Biochemist: The target is a DUF3037 domain-containing protein from Flavobacterium.

Target sequence: MESKAVTQERITFREVYIFDMEILQNIFIQNMHEKAEDKMLFGIPFLLCKKDNNINAFASLILNQSNEIEFKIYDDGSLTNENITAFNDYIKKFLKKKRSANFYNAAQLKQSTEHFVHCLSF

Starting minibinder: MKKKYTIYQYDVEKKELSSITLKNKTEEEMKEIVKNMVENKETLEELKKIAGEDAELEGEAKRQPPLFAPHEGMIGSYGNILILVEEEEE

Folding the sequences together gives this model.
């Protein structure tokens, strides 16, 4: 199937910046429903996915139950499985190329996340 | 190794981003600066006075920092102020 001539949709990826936060908070709340009581699950957002100039998903660094650093994707439900797979692959490539102290050290990520989410209004 | 860093303060309520650039700093010095800023609730103007000639206060920031920072422990906060640090690429 060749659909590029028919669709004008674009999927692009970029790093997260501070002025993206309000949009990302809204996406997070949609994902958590009223279970957003645990703000630490918001994590440290680092990549986002746009569709037709709208931000529709983002990836955050979080701590899992084993106190290990991993990433989690939050989306607004508008992306196809193919789009999510592409974003996931992009995130994995990004993390292989980029190293961050917040990514290497669970204690630092926890502290950074605590400071970050403390300022945010959920 | 001494480098150049930009510290950003984002006021979450006012949605205003301010910055100051510090030269001749090590990563450990920057961690201590951020720690002190959080503990003492320092403004960028107060930091300018402390850092003297090493500091250039921009006021309103000209660019946004990415949140995926390469530097350990350099996200801080106090009240409605989020603190971010970015190393200048050289």
């Amino acid at each position: 199937m060749e659909s590029k001539a028919v669709t004008q949709e674009r999927i692009t990826f970029r790093e997260v910046y501070i002025f993206d936060m309000e949009i990302l908070q809204n996406i997070f709340i949609q994902n958590m429903h009223e279970k957003a009581e645990d703000k630490m699950l918001f994590g440290i957002p680092f990549l986002l996915c746009k569709k037709d100039n709208n931000i529709n998903a983002f990836a955050s660094l979080i701590l899992n139950q084993s106190n290990e650093i991993e990433f989690k994707i939050y989306d607004d439900g508008s992306l196809t499985n193919e789009n999510i797979t592409a974003f996931n692959d992009y995130i994995k490539k990004f993390l292989k190329k980029k190293r961050s102290a917040n990514f290497y050290n669970a204690a630092q990520l926890k502290q950074s996340t605590e400071h970050f989410v403390h300022c945010l209004s959920f | 190794m001494k480098k150049k860093y930009t510290i950003y303060q984002y006021d979450v309520e006012k949605k205003e981003l301010s910055s100051i650039t510090l030269k001749n700093k090590t990563e450990e010095e920057m961690k201590e600066i951020v720690k002190n800023m959080v503990e003492n609730k320092e403004t960028l103007e107060e930091l300018k006075k402390i850092a003297g000639e090493d500091a250039e206060l921009e006021g309103e920031a000209k660019r946004q920092p990415p949140l995926f920072a390469p530097h350990e422990g350099m996200i801080g906060s106090y009240g409605n102020i989020l603190i971010l640090v970015e190393e200048e690429e050289e």

Structural biologist: Every structure and outcome here is a computed prediction rather than a measurement.

Biochemist: The first trial swaps the binder's Q to W at position 64, A to H at 69, G to M at 79 and I to L at 81. What happens?

Structural biologist: Computed binding goes down sharply. W64 lies against target Y17, I18 and F19 but lacks glutamine's hydrogen bond to the F19 backbone. Binder K15 also loses its salt bridge to target E22. Either loss may contribute.

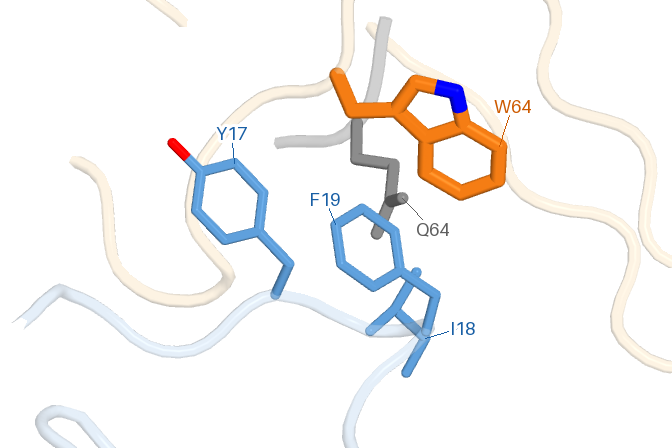
Q to W at position 64, old side chain gray and new orange, with target Y17, I18 and F19 in blue. Dashes in these pictures mark polar contacts in a single prediction; some don't hold up in repeat predictions, and the text doesn't count them.

Biochemist: And Y to M at position 10, Q to L at 64, E to N at 72 and S to Y at 77?

Structural biologist: That is a far poorer predicted binder. It cannot be placed reliably, so its contacts are unknown. Tyrosine may be too large where serine hydrogen-bonds to target H115.

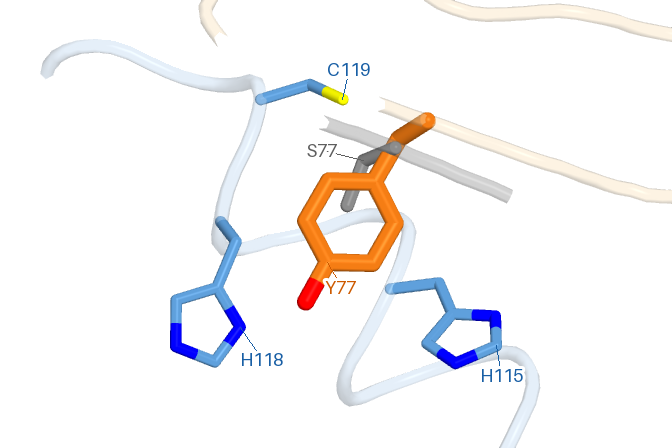
S to Y at position 77, near target H115, H118 and C119.

Biochemist: What about P to K at position 66 with H to T at 71?

Structural biologist: Computed binding goes up, making this the current lead. K66 keeps proline's contacts with target E15 and Y17, and its positive charge adds a salt bridge to E15. Backbone hydrogen bonds also form from binder T71 to target N102 and binder P65 to target I18. Either swap could be responsible.

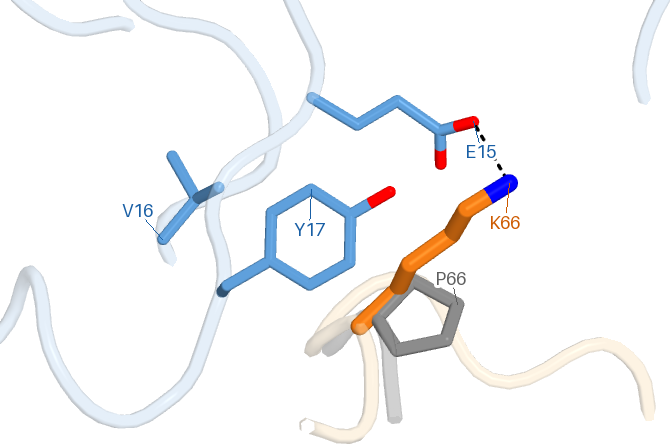
P to K at position 66, beside target E15, V16 and Y17.

Biochemist: From there, F to P at position 68 and T to F at 71?

Structural biologist: It is a poorer predicted binder. Proline keeps contact with target F46 and F103 but loses phenylalanine's reach to F94, L95 and neighbouring residues. F71 retains the backbone bond to target N102, so suspicion falls on proline.

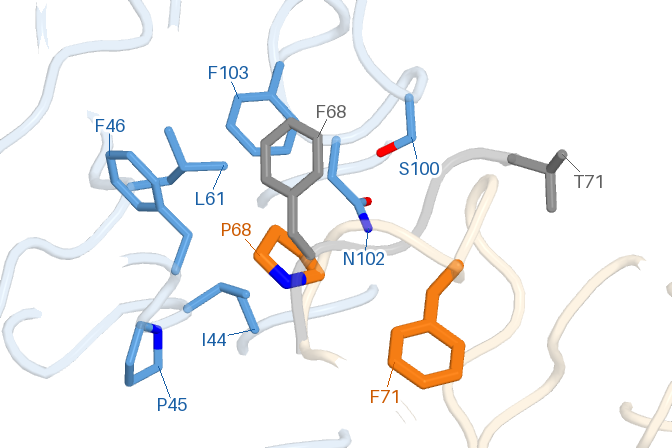
F to P at position 68 and T to F at 71, with target F46, N102 and F103.

Biochemist: How about E to G at position 72 and I to T at 81?

Structural biologist: Computed binding holds steady, and the current lead stays. Glycine trades contacts with target A101 and Q108 for a backbone bond to N102, while position 81 makes little contact either way.

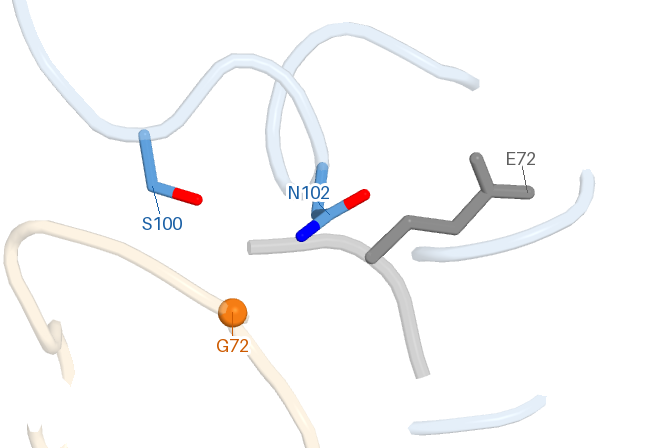
E to G at position 72 near target S100 and N102, with the old binder overlaid on the new pose.

Biochemist: And T to I at position 6 with G to S at 76?

Structural biologist: Predicted binding is about the same, so neither is kept. Position 6 has no lasting target contact, and either residue at 76 only grazes target H115.

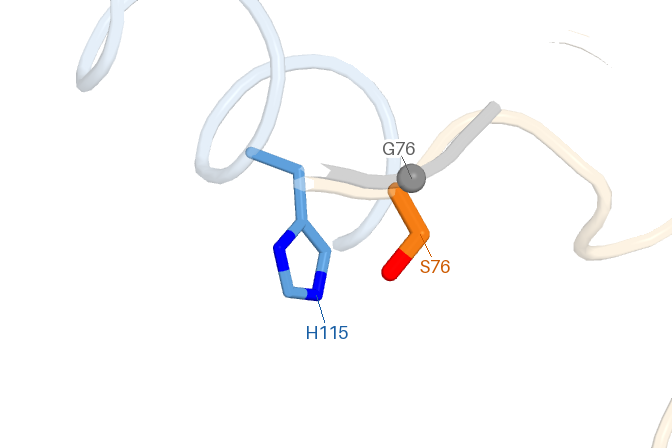
G to S at position 76, beside target H115.

Biochemist: What follows from F to H at position 68 and L to D at 82?

Structural biologist: A much poorer predicted binder. Histidine hydrogen-bonds to target E15 but loses F94 and L95, and aspartate touches target C119 instead of F116. Putting polar or charged groups against these greasy surfaces probably costs more than new hydrogen bonds repay.

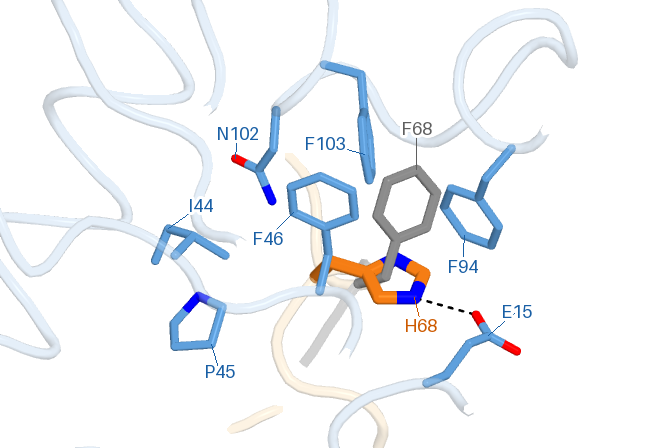
F to H at position 68, among target E15, F46, F94 and F103.

Biochemist: Then S to N at position 77 and N to F at 80?

Structural biologist: Computed binding goes down. Serine's hydrogen bonds with target H115 disappear, suggesting that its small hydroxyl side chain fits where asparagine does not. F80 only brushes target C119, like its predecessor.

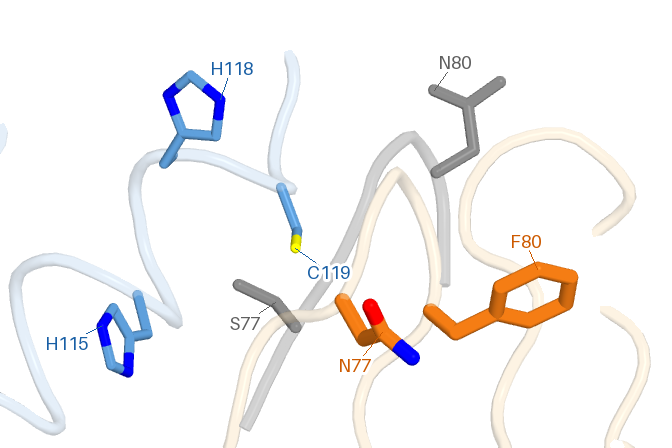
S to N at position 77 and N to F at 80, with target H115, H118 and C119.

Biochemist: What if T to F at position 71 accompanies E to G at 72?

Structural biologist: Predicted binding is essentially unchanged, and the current lead stands. Both new residues merely skim target A101, so the former contacts with target N102 and Q108 seem dispensable.

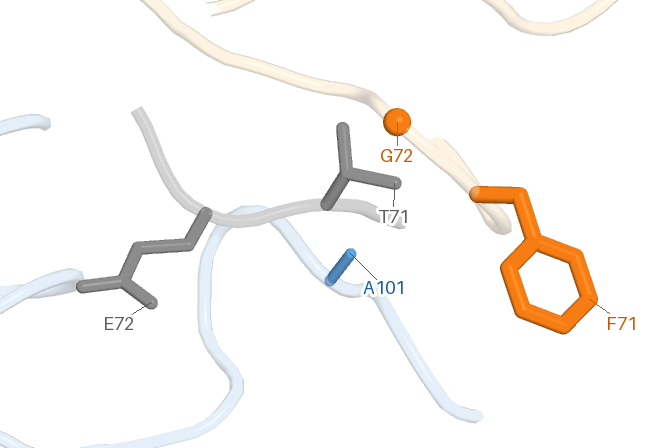
T to F at position 71 and E to G at 72 near target A101, with the old binder overlaid on the new pose.

Biochemist: And Y to I at position 10, Q to V at 64, A to F at 69 and L to I at 82?

Structural biologist: Computed binding goes down steeply. Valine cannot make glutamine's hydrogen bond to target F19, and binder positions 17, 64 and 84 lose contact with target I18. That patch plausibly loosens, though no swap is isolated.

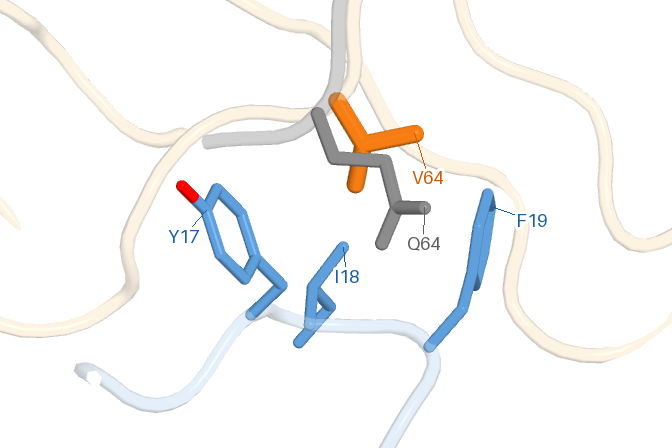
Q to V at position 64, against target Y17, I18 and F19.

Biochemist: How does T to I at position 6 fare with F to L at 68?

Structural biologist: The result is a better predicted binder and becomes the current lead. Leucine keeps target F46 and F103, exchanging contacts around F94 for I44, L61 and N102. Its branched, nonpolar shape may fit better. I6 still makes no lasting contact and appears in an earlier neutral trial, so L68 is the likelier cause.

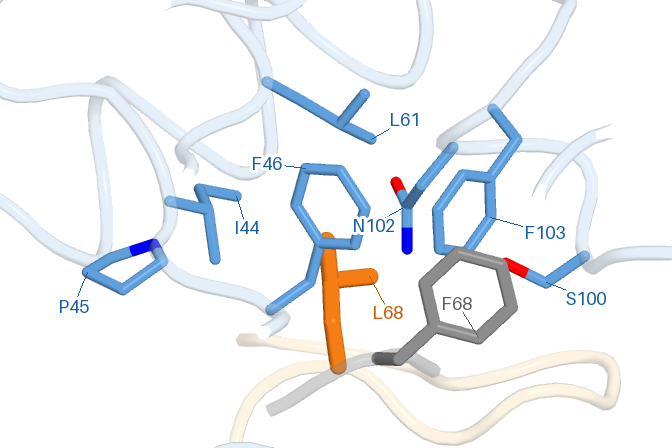
F to L at position 68, among target I44, F46, L61 and F103.

Biochemist: Next, Y to L at position 10, L to Y at 67, A to S at 69 and P to R at 70?

Structural biologist: This makes a far poorer predicted binder. Binder L67 nestles among target V16, M21, P45 and F116 and pairs backbones with V16. Tyrosine, perhaps too bulky, hardly reaches V16. R70 also loses proline's backbone bond to target S100.

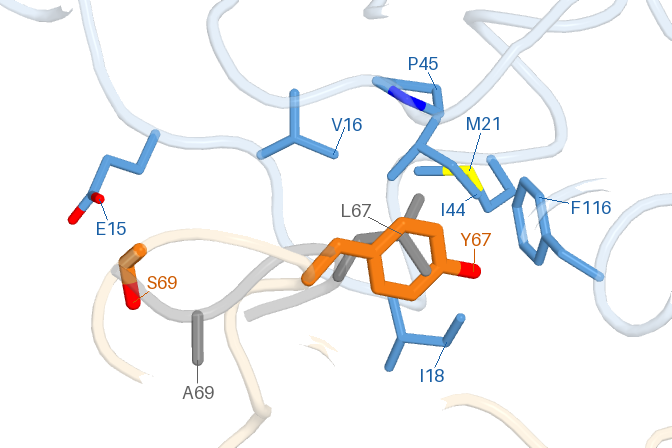
L to Y at position 67 and A to S at 69, with target V16, M21, P45 and F116.

Biochemist: What about Y to F at position 10, K to N at 15, L to K at 17 and P to V at 65?

Structural biologist: Computed binding goes down a long way. Neutral asparagine loses the salt bridge to target E22, positions 10 and 17 let go of target F19, and V65 keeps its backbone bond to target I18 without proline's packing. The damage may be cumulative.

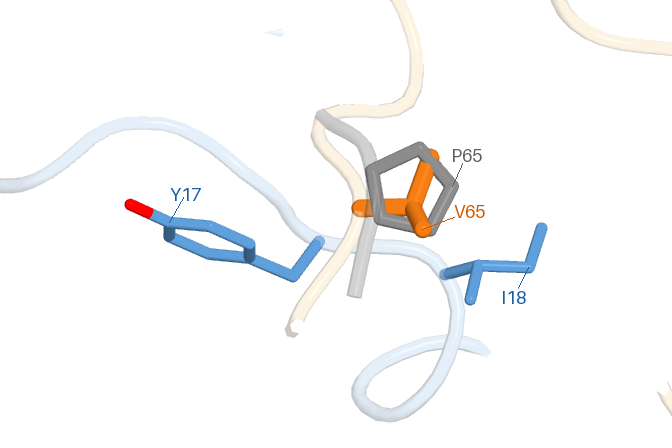
P to V at position 65, beside target Y17 and I18.

Biochemist: And P to F at position 65 with E to L at 72?

Structural biologist: It is a much poorer predicted binder. L72 gains a backbone bond to target Q108, but F65 loses packing against target I18, and binder Q64 loses its bond to target F19. The V65 trial shares both losses, suggesting that proline's rigid ring positions this loop.

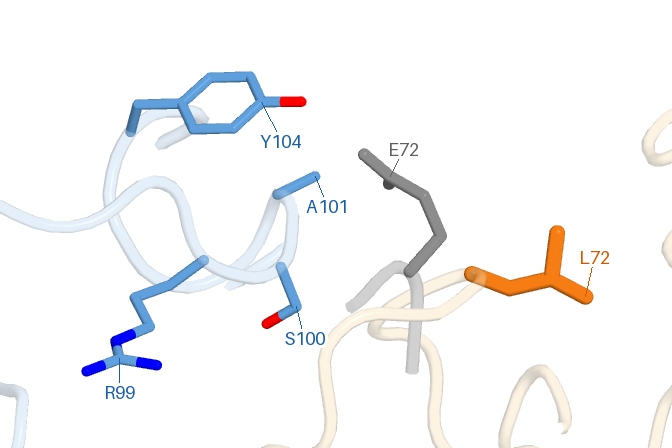
E to L at position 72, near target R99, S100, A101 and Y104.

Biochemist: How about M to A at position 37, E to G at 72, G to S at 76 and N to M at 80?

Structural biologist: Computed binding goes up, and all four enter the current lead. Nonpolar M80 settles against target C119, which asparagine only brushes. Binder G73 gains a backbone bond to target S100, and binder I75 trades target S112 for F103. Positions 37, 72 and 76 make little or no contact themselves, and no single swap can take the credit.

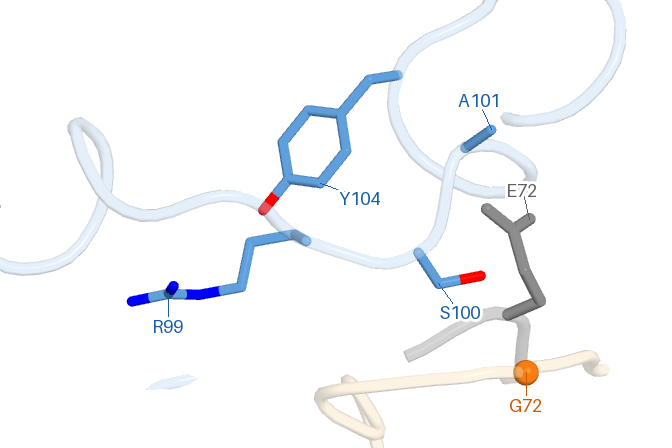
E to G at position 72, near target R99, S100, A101 and Y104.

Biochemist: Then V to R at position 38, K to E at 66, L to Y at 82 and L to E at 84?

Structural biologist: That gives a far poorer predicted binder, with no dependable placement. Judging from the old contacts, E66 could repel target E15, and E84 would put a charge against nonpolar target I18.

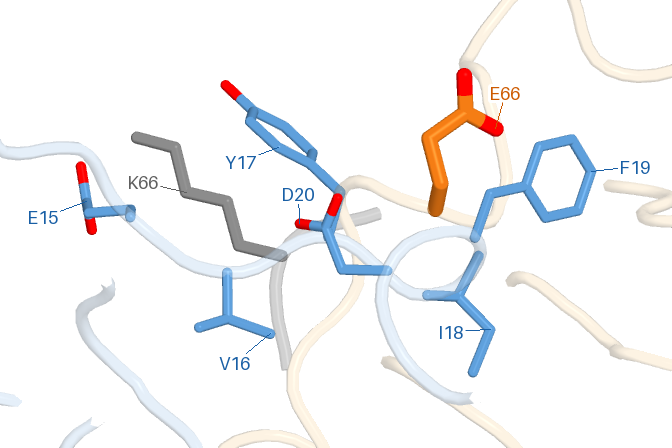
K to E at position 66 near target E15 and Y17, with the variant overlaid on the earlier pose.

Biochemist: And Q to L at position 64 with K to F at 66?

Structural biologist: Computed binding goes down greatly. Both residues still lie against target Y17, but the hydrogen bond to target F19 and salt bridge to E15 vanish. Nonpolar contact apparently cannot replace them.

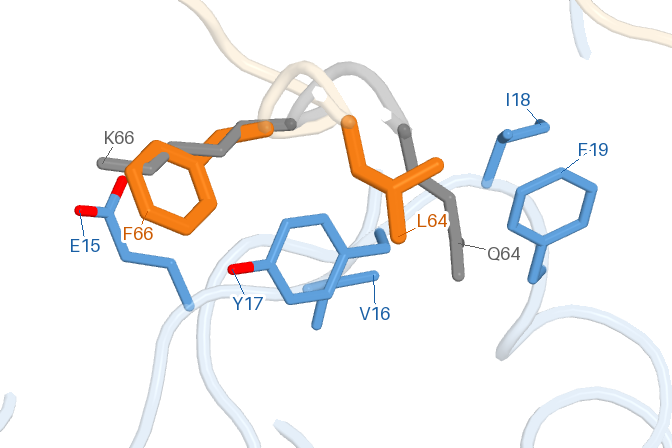
Q to L at position 64 and K to F at 66, with target E15, Y17 and F19.

Biochemist: Which design is best overall?

Structural biologist: The one from trial 15, a far better predicted binder than the start. It carries I6, A37, K66, L68, T71, G72, S76 and M80.

Its sequence: MKKKYIIYQYDVEKKELSSITLKNKTEEEMKEIVKNAVENKETLEELKKIAGEDAELEGEAKRQPKLLAPTGGMISSYGMILILVEEEEE

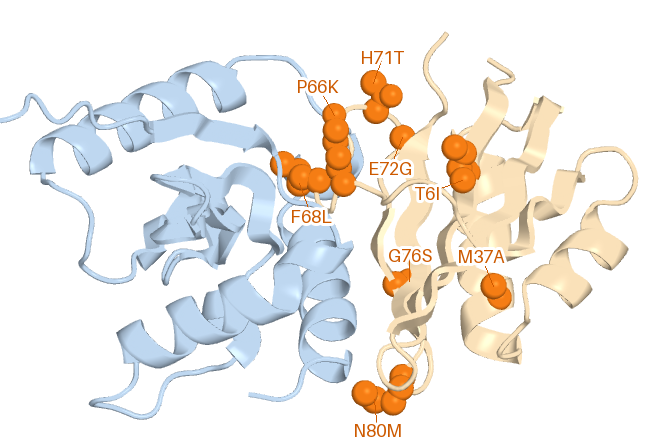
The final complex, target pale blue and binder pale orange, with side chains that differ from the start as orange spheres.

Biochemist: What does this target want from a binder?

Structural biologist: The predictions favor a binder loop with glutamine at 64 for the target's F19 backbone, proline at 65 against target I18, and lysine at 66 opposite target E15. Leucines at 67 and 68 suit the nonpolar surface around target V16, F46 and F116.

Around that loop, they favor nonpolar contact from binder Y10, L17 and L84 at the target's I18 and F19 patch, a positive K15 facing target E22, a small hydrogen-bonding S77 at target H115, and nonpolar I75, M80 and L82 along target F103, F116 and C119. Binder positions 71 and 72 seem tolerant.

Because swaps come in groups, these preferences are inferences. The predictions argue against charges at 82 and 84, an acid at 66, bulkier residues at 67 and 77, proline or histidine at 68, and replacing Q64 or P65.